The starting design is a 66-residue helical minibinder set against a response regulator receiver domain-containing protein from Mucilaginibacter. Nothing here has been measured: every structure and every effect on binding is a model's prediction.

Target sequence: MHETIVIQETDADVMRALTVALELENFIICPIENCKSDYIDLIDQARPHLVMLDYRLSGDNCIDMCRAIKSRFPYLPVIAMSCNSNIHEHFDKAGFDAYIRKPFDLDLLYLIVHKYINKSEKE

Starting binder sequence: MEELIKYLEELINSMGDESVKDAFKEVKKELEEYGSDLSPEEQKAIKKEFLRLLLEHRFSKQEESQ

A model of the two together, with the target as the first chain:
């Protein structure tokens, strides 16, 4: 069984590189193109094991997306990806389970992904 | 070796950022000069290192409107 990861990233080149990098570890990647899509329906259909969202301080969509996802899928891990040096101070209040700062090492990416995907569902 | 280089070329050609093509020319030259067969594990490690450099490059170009 190959775990599915939903990734939201607006930079097409970053999305492509992340997809290839995670596929090297045998994950299935389901991209979210933008915040205007029916991402709740996509997540409901794909039944992913992890969601990764691009966090931007100038945009509210990532926090709104995280809250919406957690409201509907409370046990689904949601990880923030951010260039912001202060993300460690804000991610918990925004509802994210973890964060990873850009630029990030692929080994750190794989470590965080495996950590949160391997968590058992409650019950 | 040629299969690894083709893999990396296809990845680079799928990118919209043309500046990465110049960086790839240096990587391609280094791989061709290496000259030895690589194990599957070594090829995977090189693919990961190349992806790391691509992401680092793209992250440096992402703009913050903060």

The binder's third helix lays L51, L55 and F59 across a nonpolar patch that includes target V14, A17, F104 and L106. On either side, binder K44 and K48 pair with target E25, and binder R58 with target D11 and D13. The first helix and the loop after it lie beside target V20, R16 and D13. Each variant is made from the baseline, the best design so far, and compared with it.

L55->V with S65->L is expected to weaken binding. In the third helix, L55 nestles among target V14, A17, L18 and L106, whereas valine only grazes target A17 and F104. Position 65 holds no lasting contact in either form, so valine's shorter reach is the likely cause.

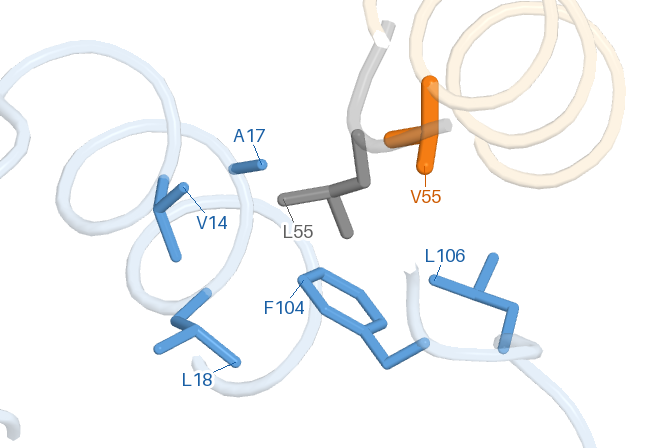
L55->V, with the old side chain gray, the new one orange, and target V14, A17, L18, F104 and L106 blue. Here and below, any dashes link polar atoms that lie close in one sampled model; the discussion ignores those that don't recur across predictions.

The variant carrying K44->R and K48->R shows no real predicted gain or loss, and the baseline stays. Both third-helix positions keep their charge but lose their salt bridges to target E25. New packing elsewhere, including binder L54 against target A17, may compensate.

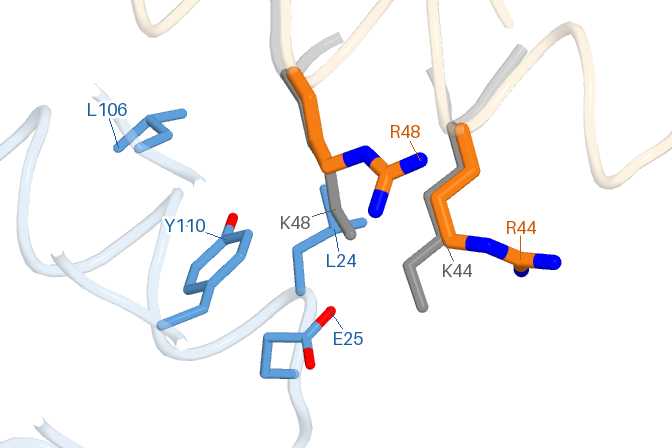
K44->R and K48->R beside target L24, E25, L106 and Y110.

Introducing S14->P and E64->A leaves computed affinity about the same, and neither is kept. At the end of the first helix, proline rests against target R16 where serine offered a hydrogen bond, perhaps an even trade. Position 64 stays out of the interface.

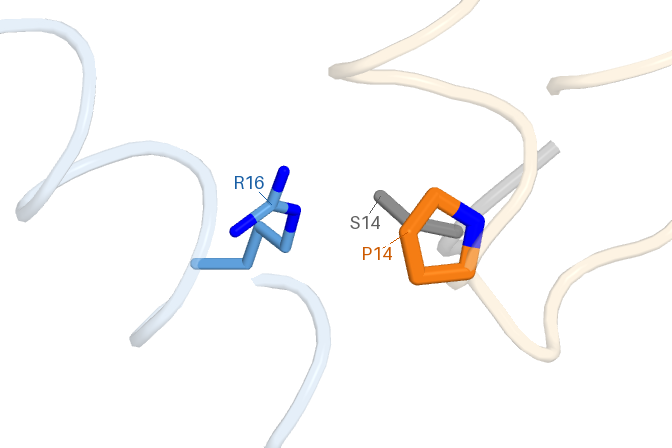
S14->P beside target R16.

S14->Q with R58->N is predicted to weaken binding. The edits replace the serine bonded to target R16 and the arginine paired with target D11 and D13. This variant cannot be placed reliably on the target, so its contacts offer no explanation.

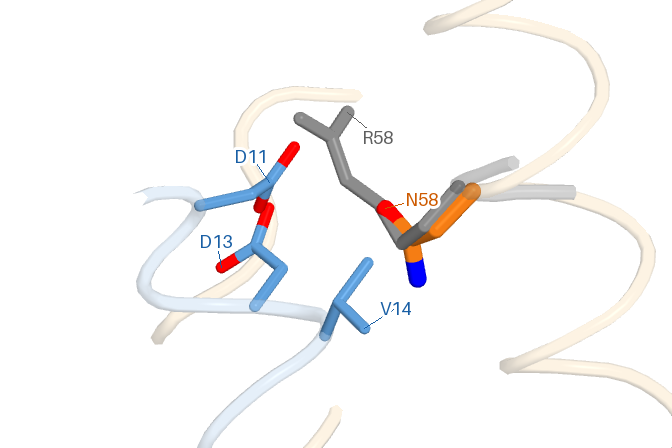
R58->N with target D11, D13 and V14.

The D17->G and R58->Q variant is modelled as binding about as well as the baseline, and is set aside. Glutamine still touches target D13 but forms no salt bridges, and the loop loses its backbone hydrogen bonds to that residue. Removing binder D17 may ease repulsion from this acidic surface enough to offset the losses.

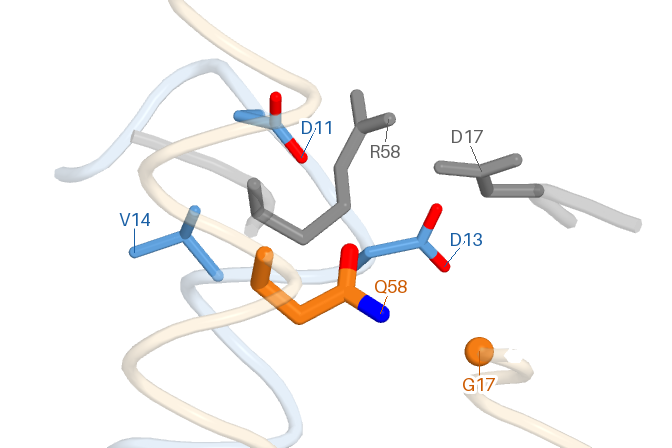
R58->Q and D17->G near target D11, D13 and V14.

Introducing Y7->F and M15->L raises predicted affinity, and both edits enter the baseline. In the first helix, phenylalanine lies against target V20 just as tyrosine did. In the loop, leucine keeps methionine's contact with target D13 and gives up target R16. Binder K48 and L54 gain packing on target L106 and A17, respectively, although binder R58 loses its bridge to target D13. The binder may be seated more snugly, but neither edit can be credited alone.

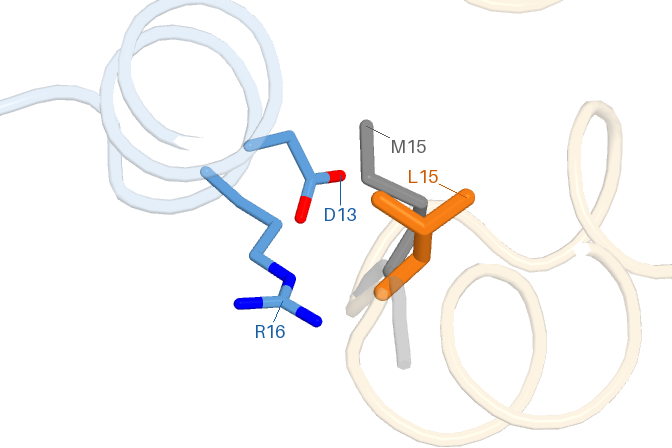
M15->L beside target D13 and R16.

Together, K48->I, R58->K and Q66->N are expected to weaken binding greatly. Isoleucine forfeits the salt bridge to target E25 and only skims target L106 and Y110, while the shortened terminal residue lets go of target R56 and C83. Lysine at 58 pairs with target D11 and D13, so the visible damage lies at the other positions.

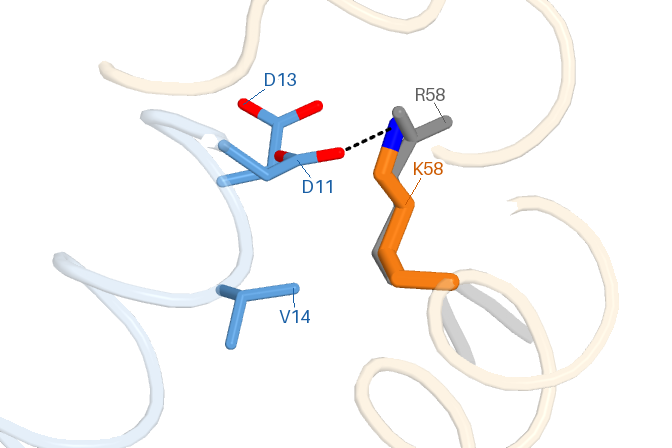
R58->K with target D11, D13 and V14.

The L54->M, L55->E and Q62->H variant is dropped, with far worse predicted binding. No dependable pose emerges. Putting a carboxylate into the nonpolar seat of binder L55 is probably costly, though the edits also replace the leucine touching target A17 and the glutamine hydrogen-bonded to target E9 and K102.

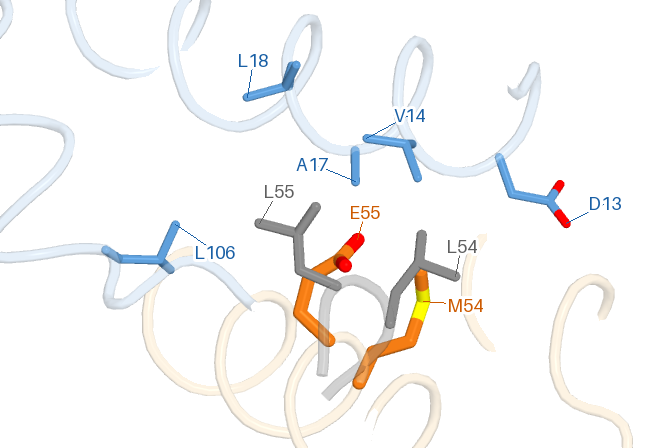
L55->E and L54->M among target D13, V14, A17, L18 and L106.

Introducing K44->L and R58->K lowers computed affinity. Leucine exchanges the salt bridge to target E25 for nonpolar contact with target L24, and binder Q62 loses its hydrogen bond to target E9. Lysine at 58 again reaches target D11 and D13, so preserving that charge pairing does not by itself protect a variant.

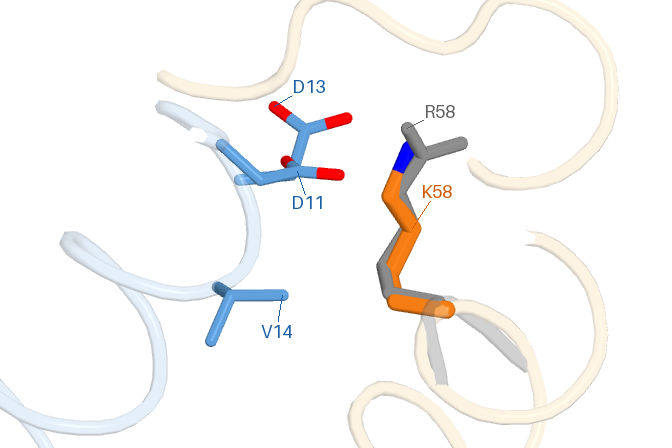
R58->K facing target D11, D13 and V14.

The combination of L15->M, K48->M and L55->I is predicted to weaken binding sharply. Methionine at 48 cannot pair with target E25, and isoleucine, branching closer to the backbone than leucine, loses target V14 and L18 while gaining target F104. Binder residue 15 shifts from target D13 to A17, and the loop's backbone bonds to target D13 disappear. The harm may well be spread across these sites.

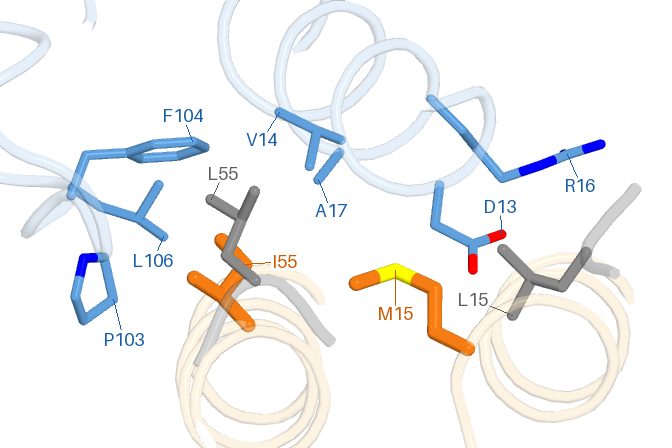
L55->I and L15->M with target residues including D13, V14, A17, F104 and L106.

The L55->R and Q62->K variant is rejected, as it is expected to bind far worse. Its placement is uncertain, so any explanation rests on the old contacts. Arginine brings bulk and charge to the hollow around target L18 and L106, and lysine may be repelled by target K102, a former partner of the glutamine.

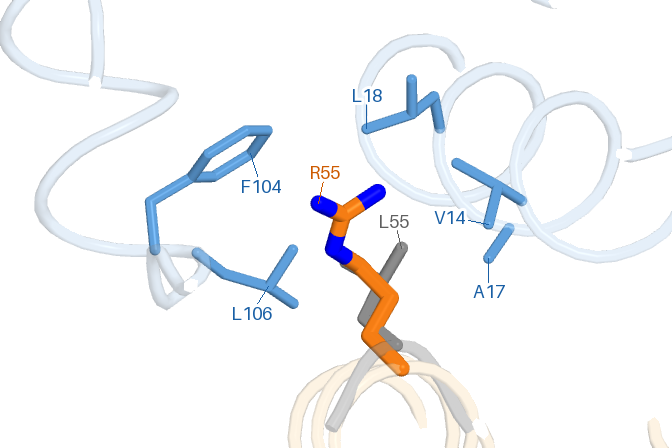
L55->R laid onto the earlier design's pose, with target V14, A17, L18, F104 and L106.

Introducing E10->I, L15->D and R58->F greatly reduces predicted affinity. Phenylalanine covers target D13, V14 and A17 but cannot bridge to target D11. Aspartate at 15 loses contact with target D13, plausibly through repulsion, and the nearby hydrogen bonds from binder S14 and G16 go too. Position 10, in the first helix, merely brushes target R16 either way.

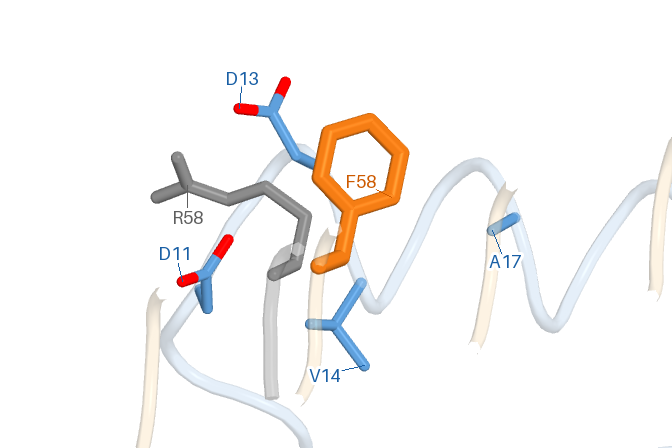
R58->F against target D11, D13, V14 and A17.

K6->E with L54->V is expected to leave binding much as it is, and the baseline stands. Position 6 has no stable partner on the target with either charge. Valine at 54 retains target A17 and adds target D13, suggesting that this site tolerates a smaller side chain.

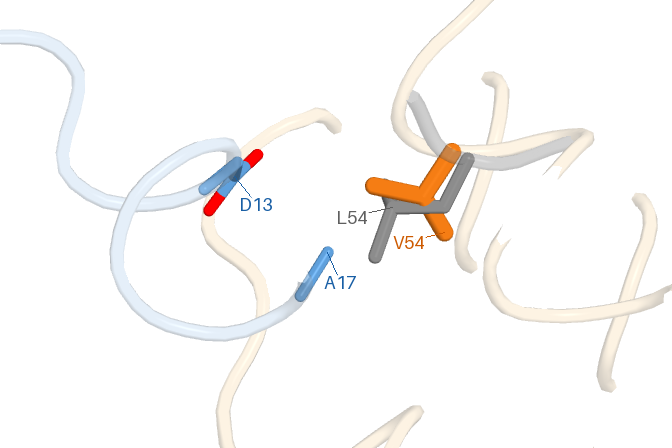
L54->V beside target D13 and A17.

The G16->K and E56->Q variant is predicted to bind better and becomes the baseline. Lysine preserves the loop's backbone hydrogen bond to target D13 and adds packing against it, placing a positive charge near an acidic patch. Position 56, in the third helix, stays clear of the target, but neutralizing it also makes the binder less negative. Either edit could contribute.

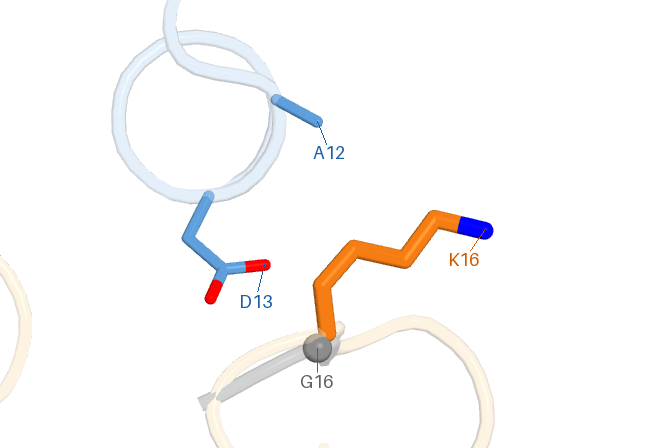
G16->K beside target A12 and D13.

Introducing E10->M and K48->R decreases modelled affinity. Methionine gains only a glancing touch on target R16. Arginine switches its salt bridge from target E25 to D107, while binder R52 loses its hold on target L106 and D107, as though the neighbouring arginines compete.

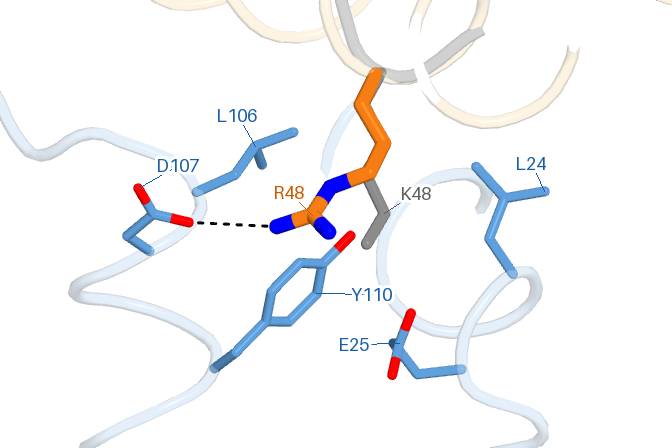
K48->R with target L24, E25, L106, D107 and Y110.

K47->M with L55->V is expected to weaken binding severely, and yields no trustworthy pose. Valine probably underfills the leucine's site again, although replacing the third-helix lysine that leans on target L24 may add to the cost.

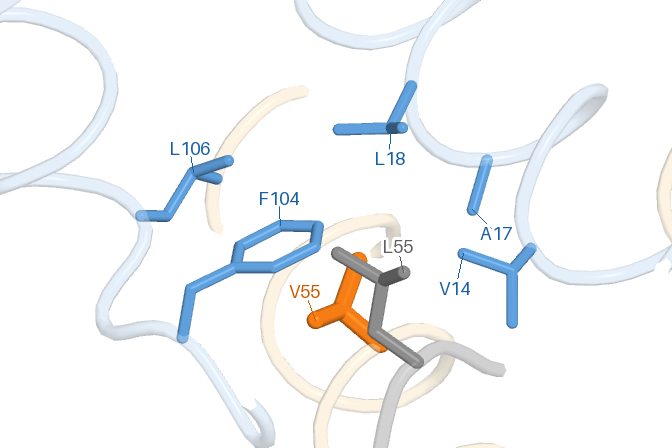
L55->V among target V14, A17, L18, F104 and L106.

The variant with binder edits V20->L, L54->I and E63->I is kept as the baseline, with better predicted binding. Near the end of the third helix, isoleucine at 63 settles against target C83 and P103, where glutamate had no lasting contact, plausibly extending the nonpolar interface. Isoleucine at 54 keeps target A17 and adds target D13, as valine did without evident benefit. Binder position 20, in the second helix, remains off the interface. The contacts point toward position 63, but no variant isolates it.

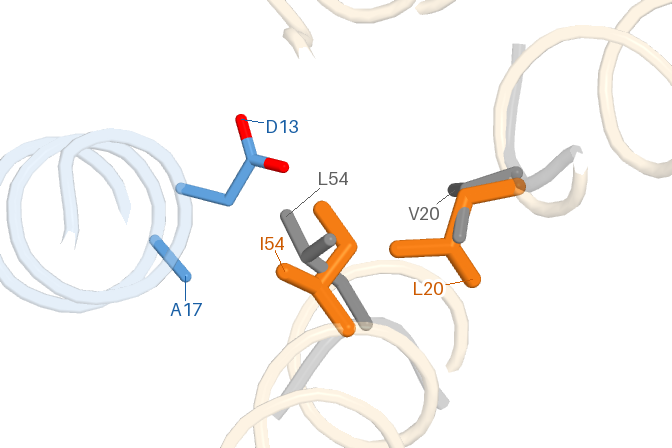
Binder edits L54->I and V20->L, with target D13 and A17.

Introducing Q43->L and K48->R lowers predicted affinity. Position 43 does not engage the target in either form, and this time arginine keeps lysine's contacts with target E25, L106 and Y110. Yet binder R52 again loses target L106 and D107. Disturbing R52 may be the cost, since no such loss stands out in the earlier, neutral variant containing K48->R.

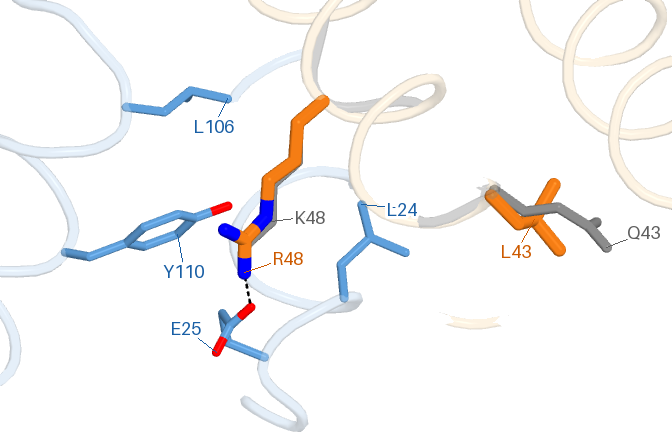
K48->R and Q43->L, with target L24, E25, L106 and Y110.

K16->Q with Y34->E is expected to make little difference to binding, and is not adopted. Glutamine keeps the backbone bond to target D13 but loses the packing, while position 34, in the second helix, stays out of contact. A positive charge at 16 therefore seems dispensable.

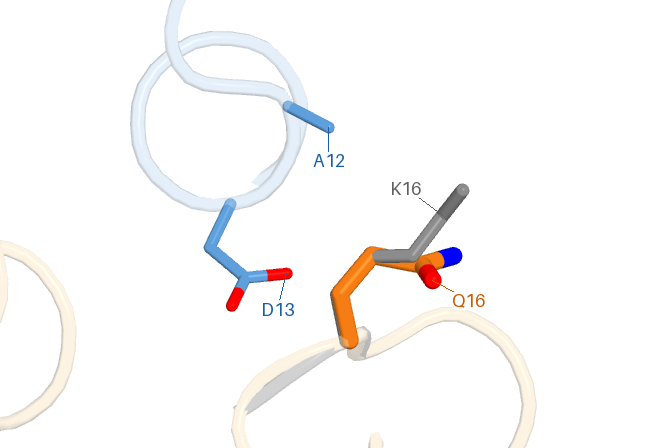
K16->Q beside target A12 and D13.

The best design carries Y7->F, M15->L, G16->K, V20->L, L54->I, E56->Q and E63->I. It is predicted to bind far better than the start, through a confidently modelled interface.

Final binder sequence: MEELIKFLEELINSLKDESLKDAFKEVKKELEEYGSDLSPEEQKAIKKEFLRLILQHRFSKQIESQ

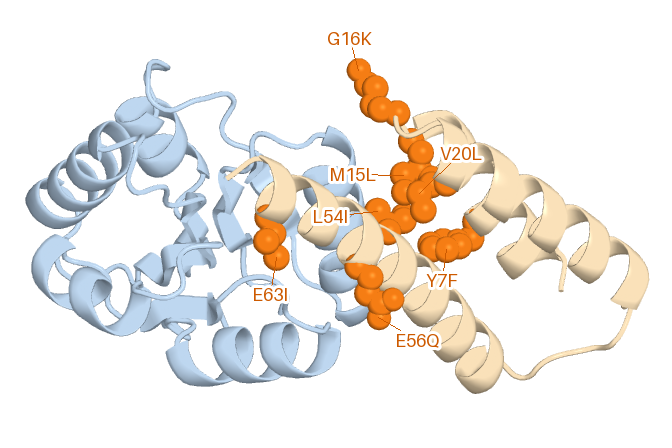
The final complex, with the target pale blue, the binder pale orange, and side chains that differ from the start as orange spheres.

Against this target, the predictions favor a helix with a nonpolar face built from binder L51, L55 and F59, extended by I54 and I63. Leucine appears best suited to position 55, since every variant with a shorter, differently branched or charged residue there fares worse, though always alongside other edits. The case for L51 and F59 rests on contacts alone.

Around that face, the predictions favor polar partners: binder K44 and K48 for target E25, binder R52 for target D105 and D107, binder R58 for target D11, and binder Q62 for target E9 and K102. They also favor nonpolar residues at binder positions 7 and 15, and a loop whose backbone bonds to target D13. The changes they suggest avoiding are charge or lost reach at 55, replacement of the lysine at 48, and an acid at 15 beside the target's own aspartates.